What a nanobody needs at one face of a TIGR04076 family protein

The target is a TIGR04076 family protein from the Terrabacteria group, and the sequence shown may be only one domain of it. Everything said here about binding, from the poses to the outcomes, comes from computed structure predictions, not from measurement.

Target sequence: MPSKSGSRSKDREFARDEGEPVSEEMQLYDLRVTVDRIEGRSVCGMAPGDCFELTNSNEIRLPEGKHFCLYALQAVLPLLPAKQRELADSDWMAQDAEVACPDPDERLIMRVERTRKVTLRTDDLT

The site is mostly strand, with loop residues at its edge. It is rich in charge: Arg32, Arg37, Arg111 and Lys66 are basic, while Asp36, Asp96, Glu98 and Glu113 are acidic. Thr34, Pro48, Gly49 and Cys51 offer smaller, less charged surface between them.

The binder is a nanobody, numbered sequentially along the chain shown.

Starting design: QVQLVESGGGLVQPGRSLRLSCAASGYTDSIQWMAWYRQAPGKQRELVASILSGGYTNYADSVKGRFTISRDNGKNTVYLQMNSLKPEDTAVYYCNVNGRDYWGQGTQVTVSS

Structure prediction before any mutation:
Amino acid sequence: MPSKSGSRSKDREFARDEGEPVSEEMQLYDLRVTVDRIEGRSVCGMAPGDCFELTNSNEIRLPEGKHFCLYALQAVLPLLPAKQRELADSDWMAQDAEVACPDPDERLIMRVERTRKVTLRTDDLT
Amino acid sequence: QVQLVESGGGLVQPGRSLRLSCAASGYTDSIQWMAWYRQAPGKQRELVASILSGGYTNYADSVKGRFTISRDNGKNTVYLQMNSLKPEDTAVYYCNVNGRDYWGQGTQVTVSS
């Protein structure tokens, strides 16, 4: 006896709804944010060379035993998703990015650099 | 275990050039930031130039256009090419890695007529 979910089986076999097909791949850059210089007085315990990485879209990684100042981090965060994407050369976000910590007396300057290109499956991210 | 060995200093006449080298060893972490400092007698140690692993550089205003910092990431070595040397450049030159409070013996640069 044929299934009574004929059109719905066809929907399940072809569409879905909830069982969506494997999504396409996407490419992102991993990033490194590094303290480049401290031109004032710093109280956050960081030094030039201190860094964190953003990998695989969403993973913030620190070297073992290191910290990164929360306020320095928040200052750079808004740039990171865009910097992970391929940008047209005419896009101002494609330029070098120096980012200052919010404390103007500290003058802690960070630089955002692309490190490697990664290929991810969109389905693994959503 | 961390070692910094500076070399390449010497006595030169004004207007001449020197190239400094510094080899860093004993590091388990990646070296993101390398730099040259200098210290003249009676003065504080000052930053001369710095370089990130990705190649971005900074220079003190007093050396811009005359000095060039570079690095070889495979050897954990940083260089300072010093052109058009002036008596004011006379100092002991030290390298530094990742802003840590580890220093080598330094290398003396003396510029005199």
């Amino acid at each position: 006896m044929p299934s009574k979910s004929g059109s719905r089986s066809k929907d399940r076999e072809f569409a879905r709804d909830e069982g969506e097909p494997v999504s396409e791949e996407m490419q992102l850059y991993d990033l490194r944010v590094t303290v480049d210089r401290i031109e004032g007085r710093s109280v956050c315990g960081m030094a030039p060379g201190d860094c964190f990485e953003l990998t695989n879209s969403n993973e913030i990684r620190l070297p073992e035993g290191k910290h990164f100042c929360l306020y320095a981090l928040q200052a750079v965060l808004p740039l990171l998703p865009a910097k992970q994407r391929e940008l047209a050369d005419s896009d101002w976000m494609a330029q070098d990015a120096e980012v200052a910590c919010p404390d103007p007396d500290e003058r802690l300057i960070m630089r955002v650099e692309r490190t490697r290109k990664v290929t991810l499956r969109t389905d693994d991210l959503t | 275990q961390v070692q910094l060995v500076e070399s390449g200093g010497g006595l030169v006449q004004p207007g001449r050039s020197l190239r400094l080298s510094c080899a860093a060893s004993g590091y388990t972490d990646s070296i993101q930031w390398m730099a040259w400092y200098r210290q003249a007698p009676g003065k504080q140690r000052e930053l001369v130039a710095s370089i990130l692993s990705g190649g971005y550089t900074n220079y003190a205003d007093s050396v811009k256009g005359r000095f060039t910092i570079s690095r070889d990431n495979g050897k954990n070595t940083v260089y300072l090419q010093m052109n058009s040397l002036k008596p004011e450049d006379t100092a002991v030159y030290y390298c530094n890695v990742n802003g840590r409070d580890y220093w080598g013996q330094g290398t003396q640069v003396t510029v005199s007529s």

In its modelled pose, CDR1 supplies Gln32, which hydrogen-bonds to the target's Arg32, and Trp33, which packs on Asp36, Pro48 and Gly49 and hydrogen-bonds to the backbone of Asp36. CDR2 supplies Leu52, Ser53, Tyr56 and Asn58, which meet Thr34, Arg32, Arg111 and Asp36 among others. In CDR3, Arg100 sits near Lys66, a like charge. This design is the first running best.

Trial 1. Q: What does the swap Tyr56 to Glu do in CDR2? A: It is predicted to bind far more weakly than the running best, which stays. Tyr56 packs on the target's Asp36 and Arg111 and hydrogen-bonds to Glu98 and Arg111; with Glu, the model settles on no reliable pose. A likely reason is that a negative charge suits Arg111 but not the neighboring Asp36 and Glu98.

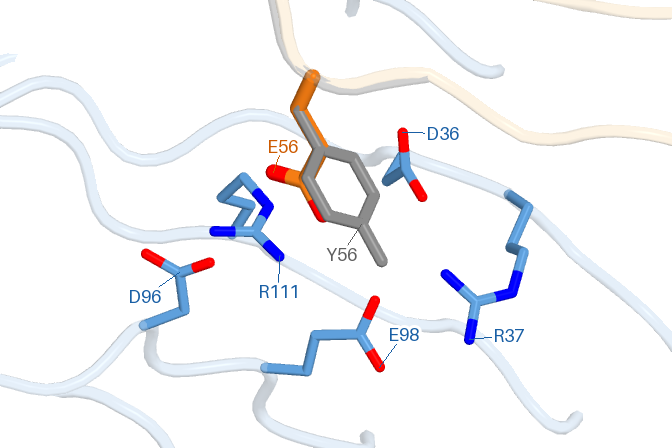
Tyr56 to Glu laid onto the earlier design's pose, with the old side chain gray, the new one orange and target residues including Asp36, Glu98 and Arg111 blue. Each close-up shows one of several predicted models, with close polar atoms joined by dashes; the description keeps to bonds found in a majority of the models.

Trial 2. Q: And two CDR2 swaps together, Leu52 to Asn and Ser53 to Tyr? A: The pair comes out far behind in the prediction, so neither is kept. Leu52 packs on the target's Thr34 and Arg111, and Ser53 hydrogen-bonds to Arg32; the variant has no trustworthy pose. Losing the greasy Leu52 may matter, but the pair cannot say which swap does the harm.

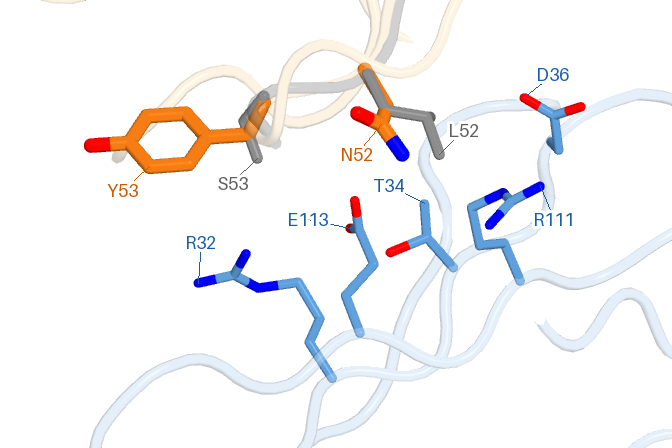
Leu52 to Asn and Ser53 to Tyr laid onto the earlier design's pose, with the target's Arg32, Thr34 and Arg111.

Trial 3. Q: What if Ser50 to Asn is joined by Tyr56 to Leu, both in CDR2? A: By the model this design is more likely to bind, and both swaps carry forward in a new running best. Ser50 has no steady contact, whereas Asn50 hydrogen-bonds to Asp36, side chain and backbone. Leu56 gives up Tyr56's hydrogen bonds and packs on the target's Asp96, Arg111 and Glu113, while the backbone of Thr57 gains a hydrogen bond to Arg111. The new polar contact with Asp36 probably helps, though the two swaps are not separated.

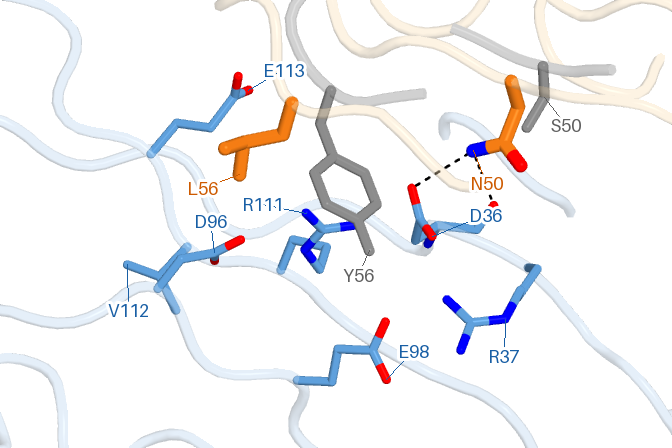
Tyr56 to Leu and Ser50 to Asn, with the target's Asp36, Asp96, Arg111 and Glu113.

Trial 4. Q: Would Asn50 to Arg, together with Gly55 to Val in CDR2, change the picture? A: Yes, binding is predicted to be greatly diminished, and the running best stands. Asn50's hydrogen bonds to Asp36 and Gly55's slight contact with Glu113 give way to an uncertain pose. Arg has the right charge for Asp36, so its larger size may be the trouble, or Val55 may be; the trial does not tell them apart.

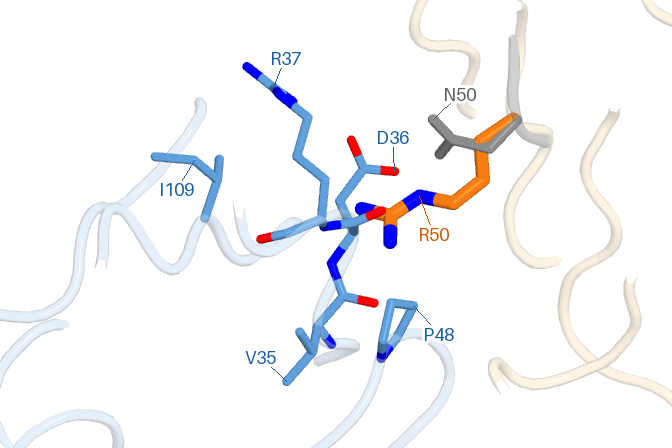
Asn50 to Arg laid onto the earlier design's pose, with the target's Asp36, Arg37 and Pro48.

Trial 5. Q: In CDR1, what follows from Ser30 to Phe? A: The design comes out ahead in the prediction, and Phe30 joins the running best. Ser30 makes no steady contact; Phe30 packs on the target's Arg32. Nearby, Gln32 adds contacts with Thr34 and a hydrogen bond to Glu113. A broad aromatic ring can lie well against an arginine side chain, which plausibly accounts for the gain.

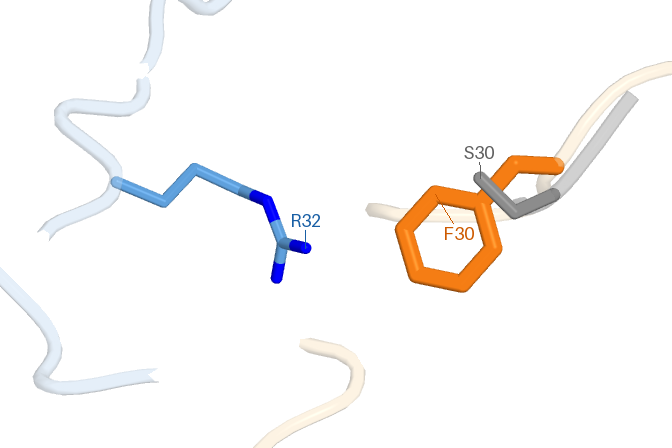
Ser30 to Phe, with the target's Arg32.

Trial 6. Q: How does Gln32 to His, also in CDR1, compare? A: It is less likely to bind, by the model, and is not adopted. Gln32 hydrogen-bonds to the target's Arg32, Thr34 and Glu113; His32 keeps packing on Arg32 and Thr34, adds Cys51, and hydrogen-bonds only to the backbone of Gly49. Elsewhere, Leu56 loses Glu113 and Gly99 loses its backbone hydrogen bond with Pro48. The differently shaped His side chain may shift these neighbors.

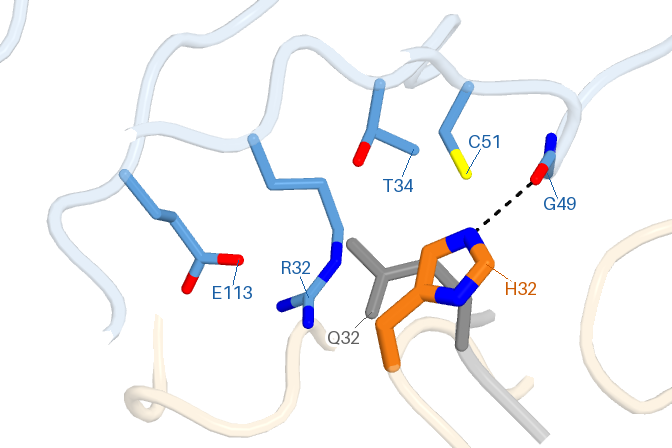
Gln32 to His, with the target's Arg32, Thr34, Gly49 and Glu113.

Trial 7. Q: What does Gly99 to Ala do in CDR3? A: Almost nothing: predicted binding is level with the running best, which is retained without the swap. Gly99 shares a backbone-to-backbone hydrogen bond with the target's Pro48, while Ala99 packs on Pro48 instead. One modest contact seems to replace another.

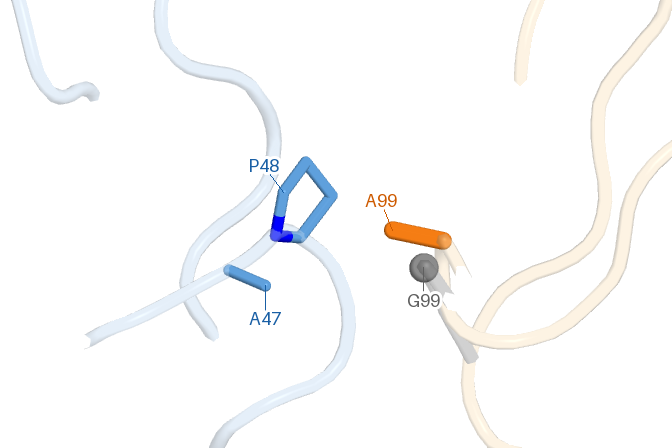
Gly99 to Ala, with the target's Ala47 and Pro48.

Trial 8. Q: What of Gln32 to Ser in CDR1 with Leu56 to Asp in CDR2? A: This pair is predicted to bind far more weakly, and both swaps are dropped. Gln32's hydrogen bonds and Leu56's packing on Asp96, Arg111 and Glu113 are replaced by no dependable pose. Asp56 would bring negative charge near the target's Asp96 and Glu113, a plausible cause, but Ser32 may share the blame.

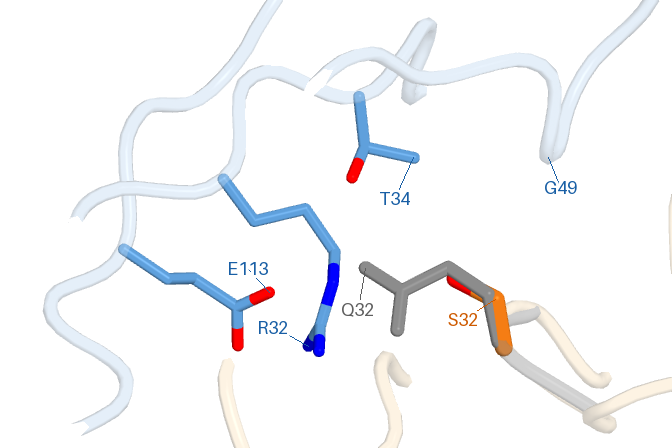
Gln32 to Ser laid onto the earlier design's pose, with the target's Arg32, Thr34, Gly49 and Glu113.

Trial 9. Q: Does Leu56 to Tyr, restoring the starting residue, make a difference? A: It does; the variant comes out behind in the prediction and Leu56 stays. Tyr56 packs on the same three target residues, Asp96, Arg111 and Glu113, but the backbone of Thr57 loses its hydrogen bond to Arg111. The larger Tyr may disturb the loop slightly.

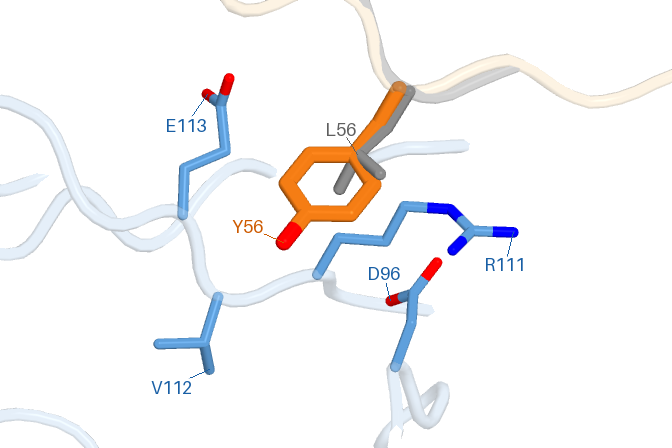
Leu56 to Tyr, with the target's Asp96, Arg111 and Glu113.

Trial 10. Q: How do Asn50 to Arg and Asn58 to Trp fare together in CDR2? A: Far worse than the running best in predicted binding, so neither enters. Asn50 hydrogen-bonds to the target's Asp36, and Asn58 now packs on Arg37; the variant's pose cannot be relied on. Both new side chains are much larger, so crowding is a fair guess, with the blame undivided.

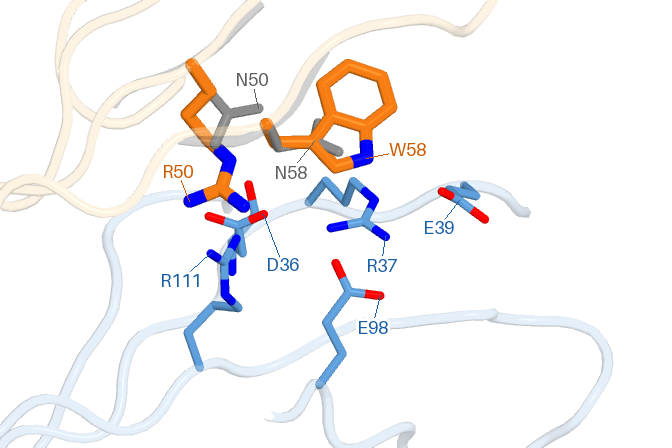
Asn58 to Trp and Asn50 to Arg laid onto the earlier design's pose, with the target's Asp36, Arg37 and Arg111.

Trial 11. Q: What does Leu52 to Asn do by itself? A: Binding is predicted to weaken greatly, and Leu52 remains. It packs on the target's Thr34, Arg111 and Glu113, and with Asn no convincing pose emerges. Here the swap stands alone, so the loss probably reflects the exchange of a nonpolar side chain for a polar one.

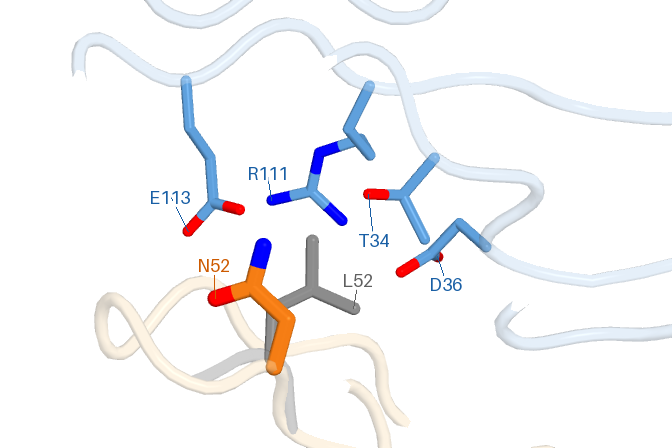
Leu52 to Asn laid onto the earlier design's pose, with the target's Thr34, Arg111 and Glu113.

Trial 12. Q: Can Leu56 to Val, a trim within CDR2, hold the site? A: Not by the model, which puts it far behind the running best; Leu56 is kept. Val56 packs only on Arg111, losing Asp96 and Glu113. Gln32 also loses hydrogen bonds to Arg32 and Glu113, and Thr57 its backbone bond to Arg111. Val is shorter than Leu and likely reaches too little of the surface.

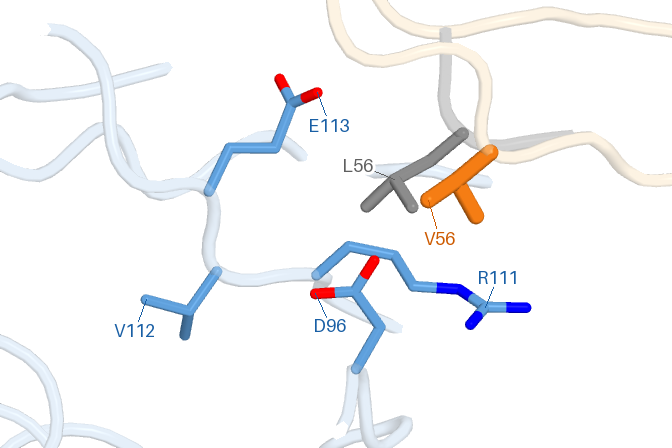
Leu56 to Val, with the target's Asp96, Arg111 and Glu113.

Trial 13. Q: What comes of Asn50 to Asp in CDR2 plus Gly99 to Arg in CDR3? A: Predicted binding drops sharply, and the running best is unchanged. Asn50's hydrogen bonds to Asp36 and Gly99's backbone bond with Pro48 give way to a pose the model cannot pin down. Asp50 would face the target's Asp36 with a like charge, a probable problem, though Arg99 is not cleared.

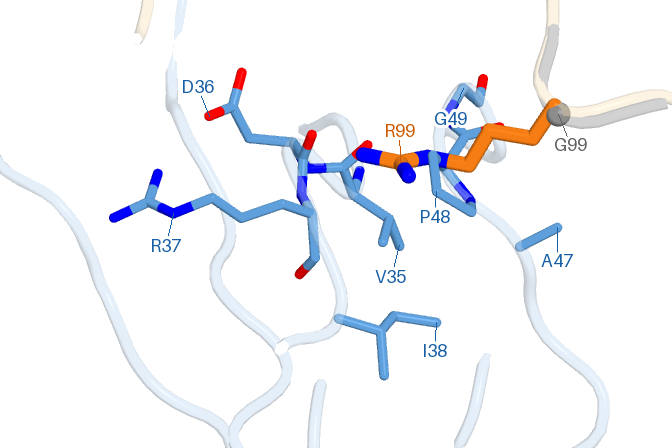
Gly99 to Arg laid onto the earlier design's pose, with the target's Asp36, Pro48 and Gly49.

Trial 14. Q: What does Gly54 to His do at the turn of CDR2? A: It is much less likely to bind, by the model, so Gly54 stays. Gly54 hydrogen-bonds through its backbone to the target's Glu113; His54 yields no secure pose. The added bulk may be hard to accommodate where glycine has no side chain.

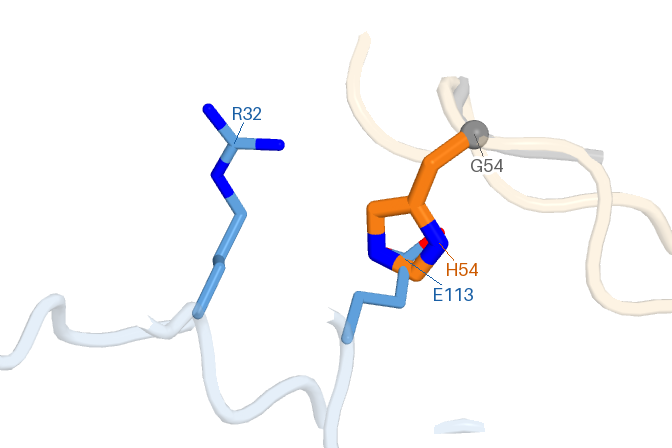
Gly54 to His laid onto the earlier design's pose, with the target's Arg32 and Glu113.

Trial 15. Q: And Phe30 to Arg in CDR1 with Gly99 to Ala in CDR3? A: The pair is predicted to diminish binding severely, and neither swap is taken up. Phe30 packs on the target's Arg32, and Gly99 bonds to Pro48 through the backbone; the variant's pose is unresolved. Since Gly99 to Ala alone changes little in trial 7, suspicion falls on Arg30, which would set positive charge against Arg32.

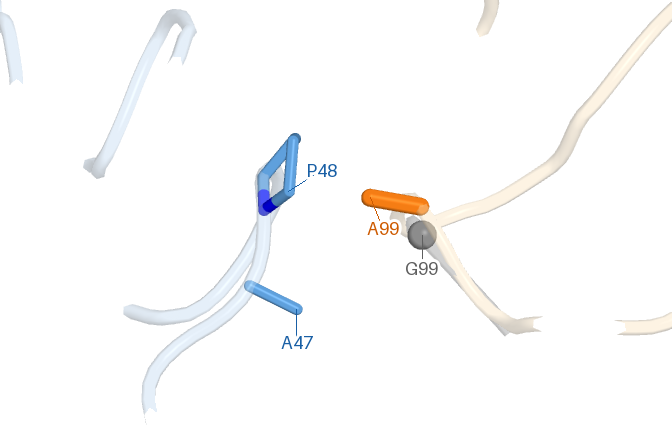
Gly99 to Ala laid onto the earlier design's pose, with the target's Ala47 and Pro48.

Trial 16. Q: What does Trp33 to Asn do in CDR1? A: It comes out far behind in the prediction, and Trp33 is retained. Trp33 packs on the target's Asp36, Pro48 and Gly49 and hydrogen-bonds to the backbone of Asp36; Asn33 leaves the pose in doubt. The small polar side chain probably cannot replace so much aromatic surface.

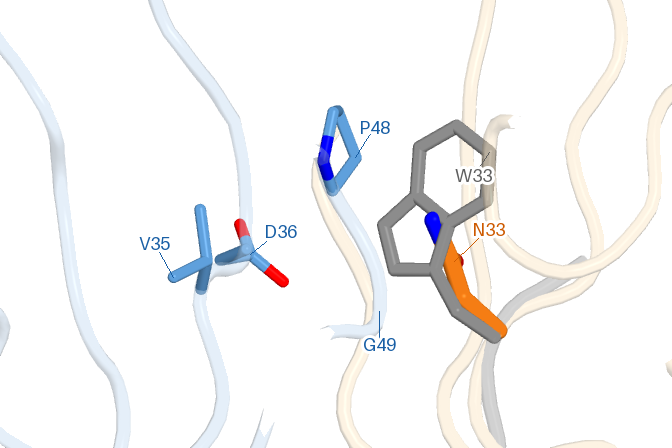
Trp33 to Asn laid onto the earlier design's pose, with the target's Asp36, Pro48 and Gly49.

Trial 17. Q: What happens when Gln32 in CDR1 and Ser53 in CDR2 both become Ala? A: The double swap is predicted to bind more tightly, and both changes enter the running best. Yet Gln32's hydrogen bonds to Arg32, Thr34 and Glu113 vanish, leaving Ala32 packed on Gly49, and residue 53 has only slight contact either way. The backbone of Gly55 gains a hydrogen bond to Glu113, while Arg100 again lies near the like-charged Lys66. These contacts do not fully explain the gain, nor show which swap earns it.

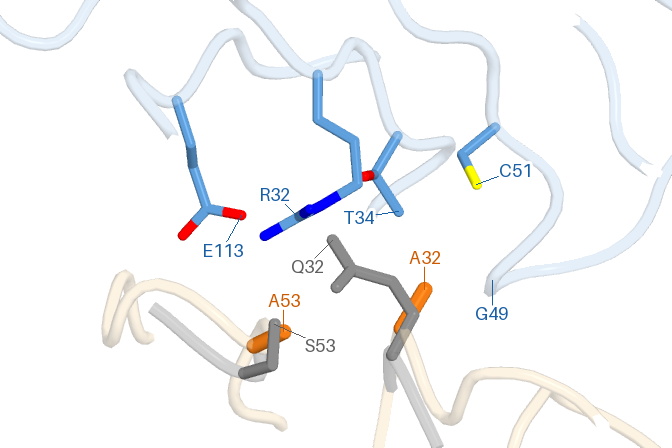
Gln32 to Ala and Ser53 to Ala, with the target's Arg32, Thr34, Gly49 and Glu113.

Trial 18. Q: Finally in CDR2, what do Gly54 to Asn and Leu56 to Phe do? A: Together they are predicted to bind far more weakly, and the running best holds. Asn54 keeps the backbone hydrogen bond to Glu113 and adds side-chain contact with it, but Phe56 no longer packs on Glu113, and the backbone bonds of Gly55 to Glu113 and Thr57 to Arg111 disappear. The bulkier pair may disturb the loop; their effects are not separated.

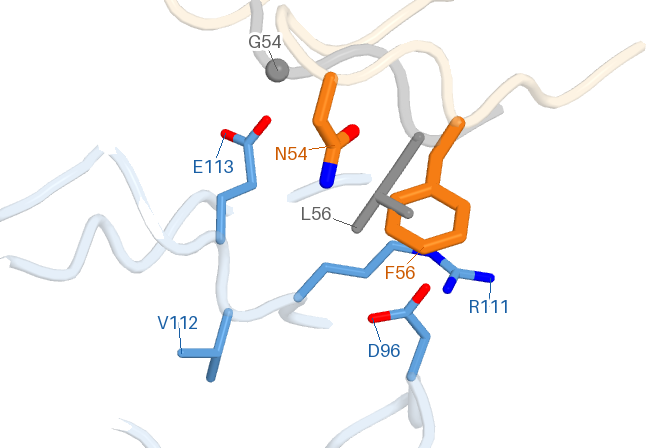
Leu56 to Phe and Gly54 to Asn, with the target's Asp96, Arg111 and Glu113.

The overall best is the design from trial 17. It carries Ser30 to Phe, Gln32 to Ala, Ser50 to Asn, Ser53 to Ala and Tyr56 to Leu, and is predicted to bind far more tightly than the starting design.

Final design: QVQLVESGGGLVQPGRSLRLSCAASGYTDFIAWMAWYRQAPGKQRELVANILAGGLTNYADSVKGRFTISRDNGKNTVYLQMNSLKPEDTAVYYCNVNGRDYWGQGTQVTVSS

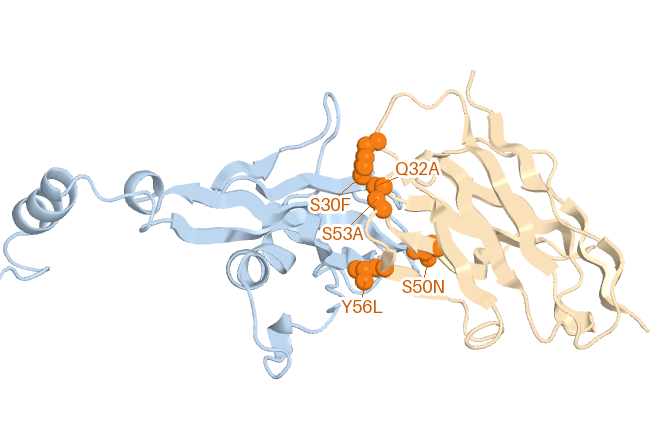
The whole final complex, with the target pale blue, the binder pale orange and the side chains that differ from the start as orange spheres.

What, then, does this target want from a binder? The predictions favor a large aromatic at position 33, against Asp36, Pro48 and Gly49, and a nonpolar Leu at 52, against Thr34, Arg111 and Glu113. At 56 they favor Leu over Tyr and Val when each is tried alone; acidic residues there also do badly, though Asp was tested only in a pair. Phe at 30 suits Arg32, while Arg there looks unwise. Asn at 50 suits Asp36, and Arg or Asp does poorly, always with a partner swap. Gly at 54 looks worth keeping, since His alone fails and Asn fails in company. Position 99 tolerates Ala. Small Ala at 32 and 53 is favored as a pair, for reasons the contacts leave open. Above all, the predictions advise against placing like charge beside the site's charged residues, or trading its nonpolar contacts for polar ones.